User: Which surface of the DUF4157 domain-containing protein from Cyanobacteriota does this minibinder cover?

Target: MPLVRSLRQAGYTVLFAKPPVQGAYGATNARKKMVWLAPITVELGIARQALIHEAVHAAQGCPKGKLTTIGWSYGLLPVVEREMKGVLYRNYPHAKHDVEREAFMMQGHPKAFELIAAALKQRCR

Starting binder: MNLDDDPKTPKEREQAMFIFFQTGFVQKLEEAKNRKSVEKILRQLIRIAKKYNMKLSKQFKKFLKQLEKRYGIKIKFF

Structure prediction before any mutation:
């Protein structure tokens, strides 16, 4: 899968295993350059979306492990925006809202693989 | 740090997990271009939600009902 190759070329270890956070579909540790994709995402039919989400965080975490936005702009469907806002408002500090929004936005972007691969190459050397 | 490393309670972790599921299917439905594809994705979504006893949010259920009405699809959510 091309996105997995892009992650590995950027120095990431990609694990097809349960993330260290209970119940998570995926995880990214940008400081250790590790990405997890939970096997249940295949059964749930969201493996592509989950991988895109984590790969955005992988790019956001280059070069030094702190997540910063890439700067992409793309409209989310209103239902996605409302659900995401509710979760972010209740559970996350404001500074994390923009990085999470980028990851959710890219899940539906028609050029997601290309844009993420370019960001990984540029930001992760 | 890990994905969604900020959710603090079991309820908050469950909400993050289910929103990830719901947003994934919303994006699949957005990419669908015809009634047949929408119906296939909706049946898959309902089958999986039932198998894993997933609770869909009120807003997500409203979105699904709007799609059923738009495309003339009749699917029981129970």
């Amino acid at each position: 899968m091309p996105l997995v190759r892009s992650l590995r070329q950027a120095g990431y270890t990609v694990l097809f295993a349960k993330p260290p956070v209970q119940g998570a579909y995926g995880a990214t540790n940008a400081r250790k350059k590790m990405v997890w994709l939970a096997p249940i995402t295949v059964e749930l039919g969201i493996a592509r979306q989950a991988l895109i989400h984590e790969a955005v965080h992988a790019a956001q975490g280059c070069p030094k492990g702190k997540l910063t936005t890439i700067g992409w702009s793309y409209g989310l469907l209103p239902v996605v925006e409302r659900e995401m806002k509710g979760v972010l408002y209740r559970n996350y500090p404001h500074a994390k809202h923009d990085v999470e929004r980028e990851a959710f936005m890219m899940q539906g972007h028609p050029k997601a693989f290309e844009l993420i691969a370019a960001a990984l190459k540029q930001r992760c050397r | 740090m890990n994905l969604d490393d900020d959710p603090k309670t079991p309820k908050e972790r469950e909400q993050a997990m289910f929103i990830f599921f719901q947003t994934g299917f919303v994006q699949k439905l957005e990419e669908a271009k015809n009634r047949k594809s929408v119906e296939k994705i909706l049946r898959q979504l309902i089958r999986i939600a039932k198998k894993y006893n997933m609770k869909l949010s009120k807003q997500f259920k409203k979105f699904l009902k709007q799609l059923e009405k738009r495309y003339g699809i009749k699917i029981k959510f129970f």

Expert: The binder's first helix lies across a largely helical target surface, with hydrophobic I46, V80 and F104 bordered by polar E83, N91 and Q107. Its N-terminal loop reaches the strand around target A27. All structures and binding effects here are computed, not measured.

User: What does F18R do, in the binder's first helix?

Expert: F18 has no persistent target partner. The mutant outperforms the start in silico and becomes the template for further edits. R18 only grazes target E83, so the benefit may come from placing positive charge near that acid.

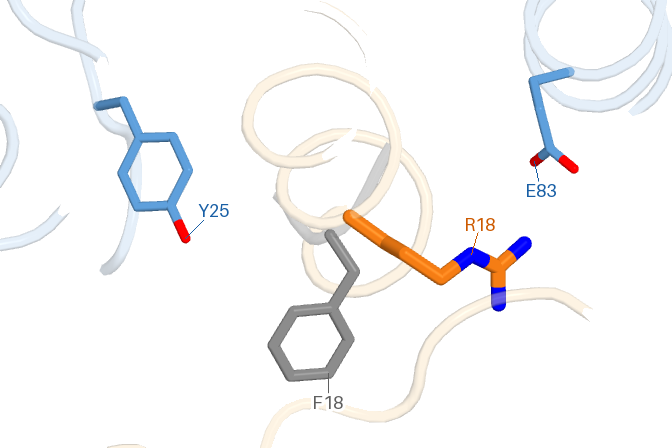
F18R near target Y25 and E83, with the old side chain gray, the new one orange and target residues blue. Dashes in these pictures mark polar contacts in a single prediction; the discussion ignores those that don't recur across predictions.

User: And L3Y, in the N-terminal loop?

Expert: L3 rests against target P20, A27 and W36. The predicted effect is neutral, so the template stays. Y3 hydrogen-bonds to target N29 instead, perhaps an even trade for the hydrophobic contacts.

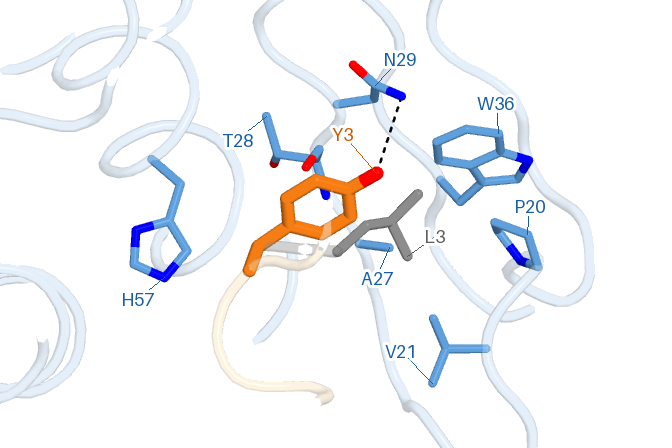
L3Y with target P20, A27, N29 and W36.

User: What about L3V/Q15H?

Expert: L3 has those same partners, while first-helix Q15 brushes target V87, R90 and N91. The modelled interaction gets stronger, and both edits are kept. V3 skims target T28 and H15 lies against target R90. The ring may suit arginine's flat end, but neither edit is isolated.

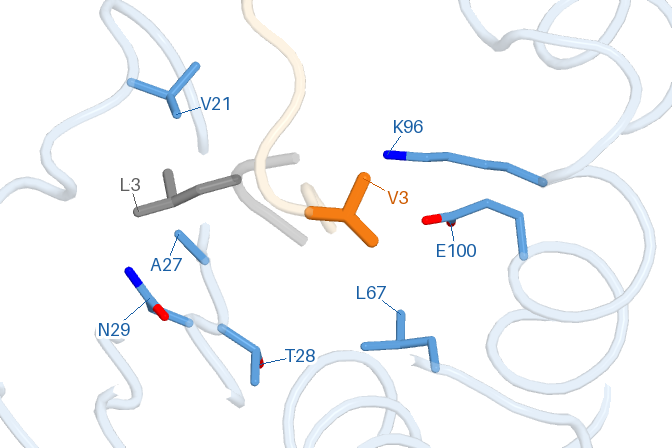
L3V with target A27, T28 and N29.

User: How does R13Q/A16N/Q22N fare, all in the first helix?

Expert: The old residues make only glancing contacts: R13 with target Q22, A16 with target V87 and N91, and binder Q22 with target E83. The predicted effect is positive, making this the template. Q13 settles against target Q22 and G23, N16 hydrogen-bonds to target N91, and N22 still grazes E83. Amides plausibly suit this polar edge, though the credit cannot be divided.

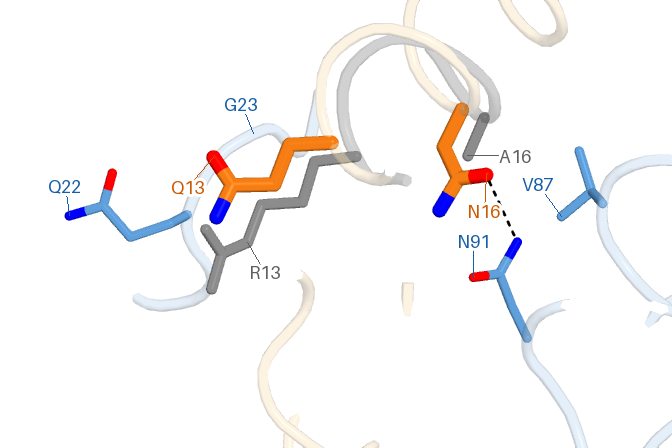
R13Q and A16N with target Q22, G23, V87 and N91.

User: What happens with M1F/T23Y/I48L?

Expert: M1 touches target V21 and A24, and its backbone hydrogen-bonds to target G26, T28 and E54. First-helix T23 meets target V80 and E83, and second-helix I48 meets target L44. The mutant underperforms badly in silico and is dropped. It has no reliable placement on the target. The added rings could crowd the interface, but no single edit can be blamed.

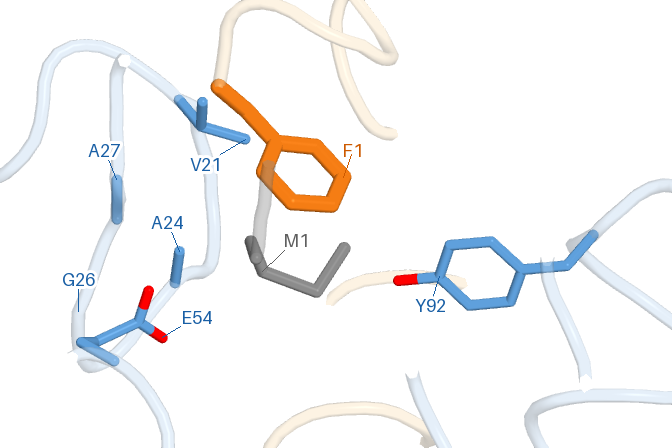
M1F, overlaid on the earlier design's pose, with target V21, A24, G26 and E54.

User: And Q13M?

Expert: Q13 sits against target Q22 and G23. The modelled interaction gets weaker, so glutamine stays. M13 keeps only the Q22 contact, suggesting that this loop prefers a polar neighbor.

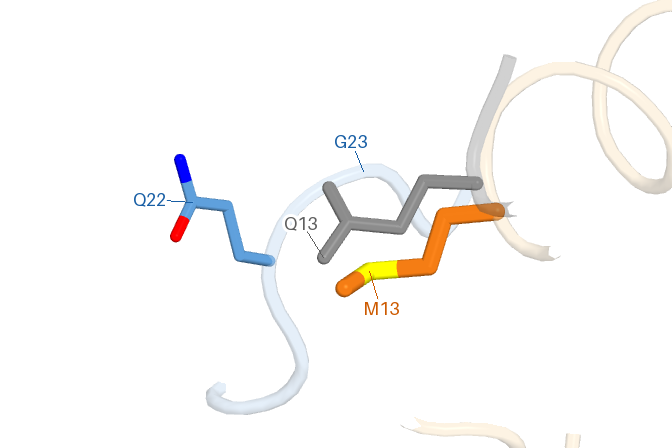
Q13M with target Q22 and G23.

User: What about M1Q/M54Y/Q59K?

Expert: M1 holds the target's strand and adjoining loop, binder loop residue M54 brushes target Y25, and third-helix Q59 touches target R82. The predicted effect is strongly negative, and the template stands. Q1 keeps the E54 bond and gains one to target Y92, but both it and binder V3 lose their strand pairing. Y54 grazes target L44, while K59 brings positive charge beside R82. Lost pairing and repulsion may both contribute.

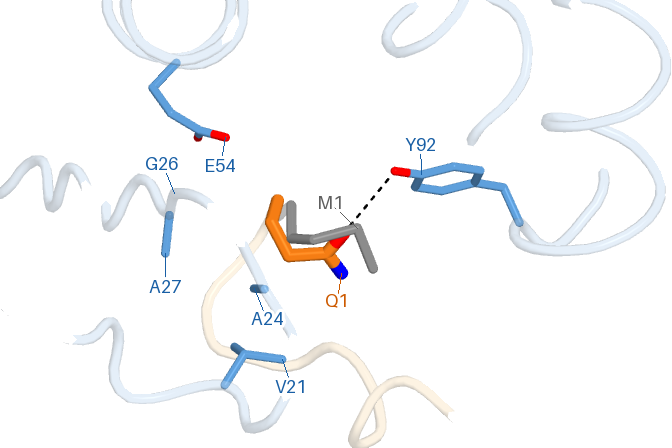
M1Q with target V21, G26, E54 and Y92.

User: How does Y52Q/F63M do?

Expert: Second-helix Y52 hydrogen-bonds to target E43 and leans on L44, while third-helix F63 covers target V79. In silico, the mutant underperforms severely and is discarded. Its position on the target is too uncertain to read contacts. Losing the rings might weaken the interface or the binder's own fold.

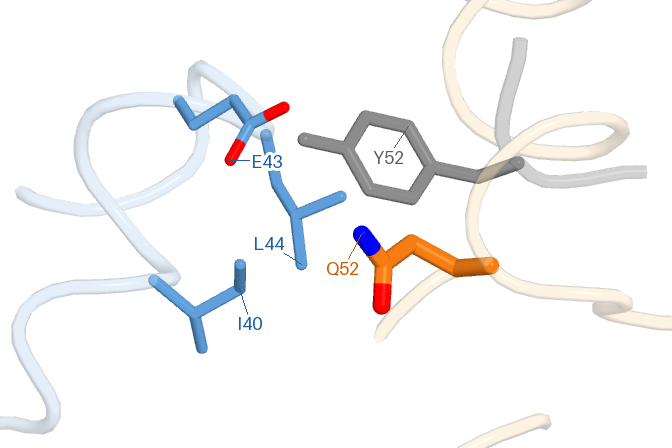
Y52Q with target I40, E43 and L44.

User: And D5N, in the N-terminal loop?

Expert: D5 hydrogen-bonds to target Y92 and forms a salt bridge with target K96, but lies near acidic target E100. The modelled interaction is essentially unchanged, and D5 stays. N5 simply rests against Y92. Removing attraction and repulsion together may cancel out.

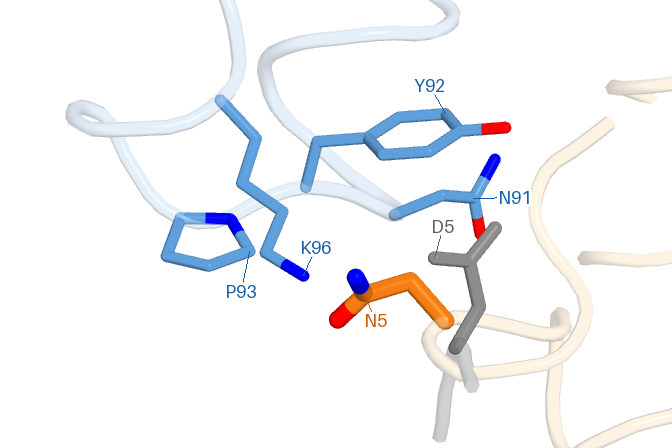
D5N with target N91, Y92 and K96.

User: What does Q27K/F63L do?

Expert: First-helix Q27 hydrogen-bonds to target Q107 and the backbone of F104, and touches G108. F63 covers target V79. The predicted effect is sharply negative, so neither edit is kept. No dependable pose emerges, leaving the added charge and the lost ring both suspect.

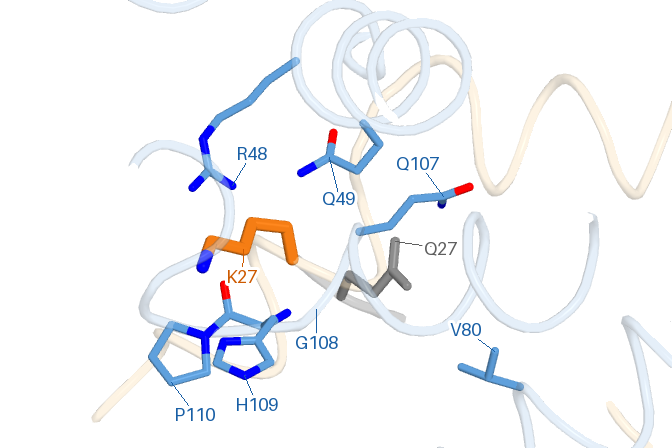
Q27K, overlaid on the earlier design's pose, with target Q49, Q107 and G108.

User: What about I19H, in the first helix?

Expert: I19 lies against target E83 and V87. This mutant outperforms the template in silico and replaces it. H19 retains both contacts and hydrogen-bonds to E83, so a polar ring probably suits this mixed acidic and hydrophobic patch.

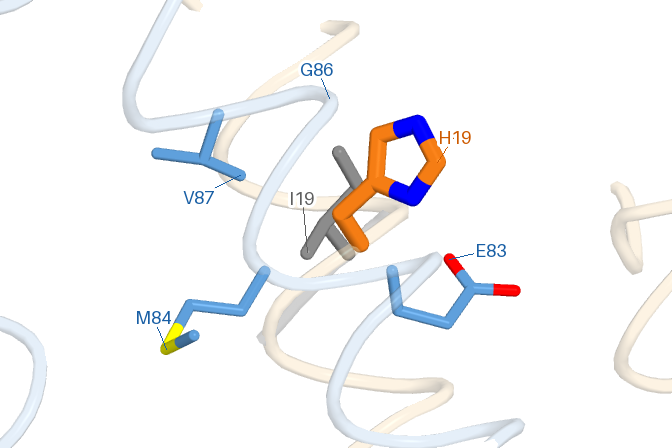
I19H with target E83, G86 and V87.

User: And Q27E alone?

Expert: Q27 has its hydrogen bonds to target Q107 and the F104 backbone. The modelled interaction gets much weaker, and Q27 remains. E27 loses both, bonding to target Q49 instead while still touching G108. Glutamate cannot donate to a backbone carbonyl, and its charge may be costly to shield from water here.

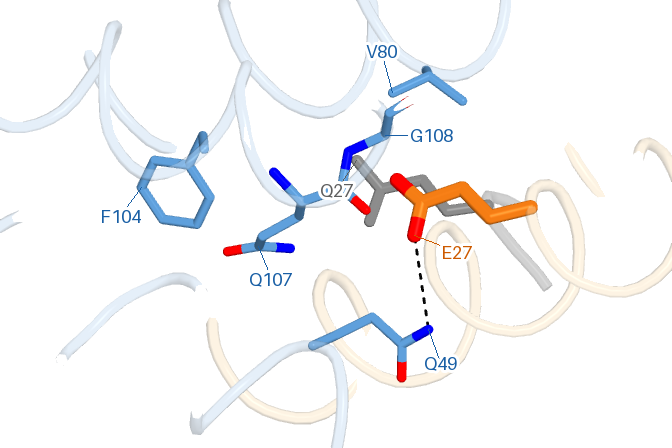
Q27E with target Q49, F104, Q107 and G108.

User: How does T23A/K62A fare?

Expert: T23 now touches target F104, while third-helix K62 has no lasting partner. The predicted effect is negligible, leaving the template in place. A23 reaches target E83 and F104, and A62 stays unengaged. Neither original side chain appears essential.

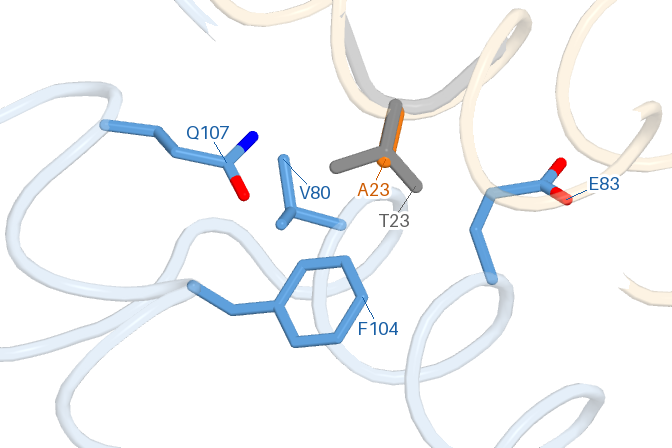
T23A with target V80, E83 and F104.

User: What happens with D4E/Y52L/Q59T?

Expert: Loop residue D4 forms a salt bridge with target R31, Y52 engages target E43 and L44, and Q59 touches target R82. The mutant underperforms by a wide margin in silico and is set aside. E4 loses the bridge, L52 merely skims L44, and T59 meets target V79 and R82. The lost polar links may matter, even though binder K51 picks up E43.

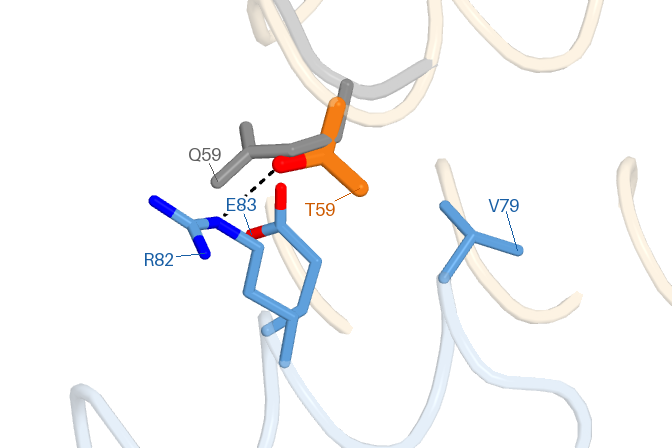
Q59T with target V79, R82 and E83.

User: And D6Q/G24A?

Expert: Loop residue D6 has no regular partner, and first-helix G24 grazes target I46 and Q49. The modelled interaction gets stronger, so both edits join the template. Q6 lies against target V21 and Q22, hydrogen-bonding to the latter's backbone. Binder A24 fits against I46 and Q49, where its methyl may fill a gap and steady the helix. Either edit could be responsible.

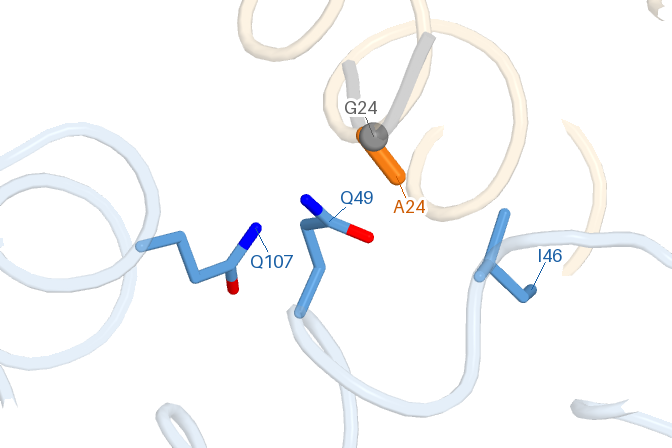
G24A with target I46, Q49 and Q107.

User: What about N16T/Q27T?

Expert: N16 hydrogen-bonds to target N91 and the G23 backbone, and Q27 to target Q107 and the F104 backbone. In silico, the mutant performs about as well as the template, which is retained. T16 keeps the N91 bond, while T27 touches target Q49 and Q107 without hydrogen bonds. Q27's bonds therefore seem dispensable here, pointing to charge as a likelier problem with glutamate and lysine.

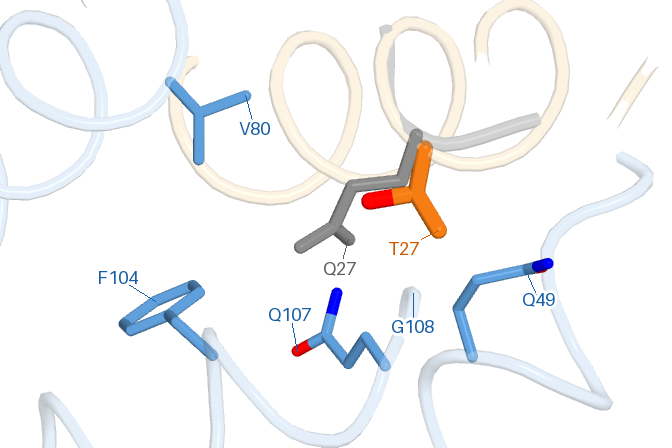
Q27T with target Q49, F104 and Q107.

User: How does N2F/K28H do?

Expert: Loop residue N2 touches target L67. First-helix K28 hydrogen-bonds to the target's G45 backbone and lies against Q49. The predicted effect is negative, and the template holds. F2 only brushes target V21, Y92 and E100, while H28 hydrogen-bonds to both G45 and Q49. Binder M1 and V3 lose their backbone bonds to target T28, so a displaced N-terminus may be the cost.

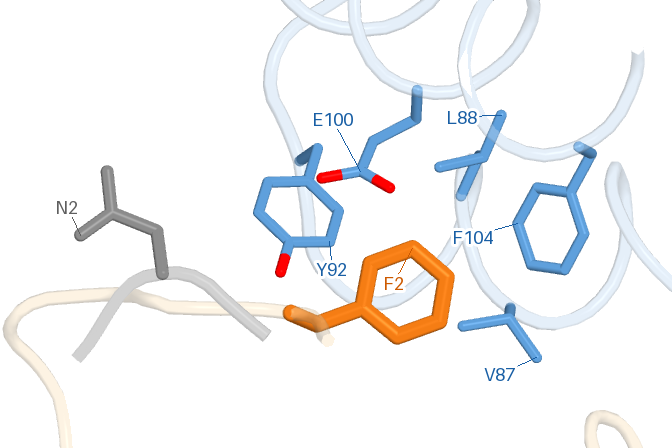
N2F, with the old binder overlaid on the new pose, near target Y92 and E100.

User: Which design comes out best, and what does this target want?

Expert: The best carries L3V/D6Q/R13Q/Q15H/A16N/F18R/I19H/Q22N/G24A. It far outperforms the start in silico, with a confidently predicted interface.

Final binder: MNVDDQPKTPKEQEHNMRHFFNTAFVQKLEEAKNRKSVEKILRQLIRIAKKYNMKLSKQFKKFLKQLEKRYGIKIKFF

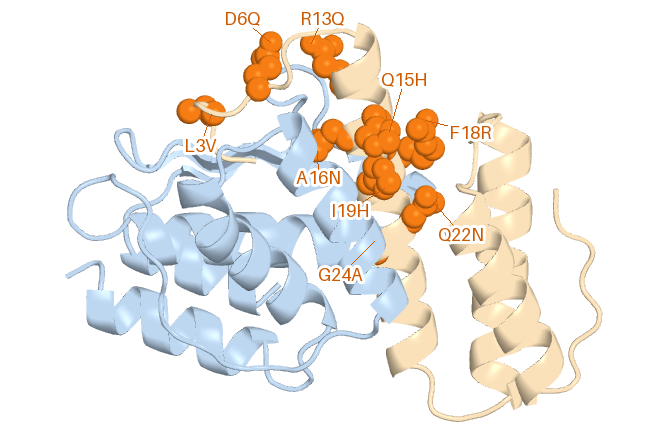
The final complex, with the target pale blue, the binder pale orange and side chains that differ from the start as orange spheres.

The predictions favor a hydrophobic center with a polar rim. Binder F20, never varied, sits among target Y25, I46, A50, H53 and F104, with small residues fitting nearby at binder positions 23 and 24. Around the rim, single edits support binder R18 and H19 near target E83, and glutamine over methionine at binder position 13. Binder Q6, H15 and N16 add contacts, though each arrives with other edits. Binder position 27 appears to need an uncharged polar side chain.

The predictions also favor keeping binder M1 and V3 paired with the target strand, Y52 against target E43 and L44, and F63 over target V79. Avoid glutamate at binder position 27. On weaker evidence from combined edits, avoid lysine at 27 or 59, aromatic rings at 1, 2 or 23, and removing the rings at 52 and 63.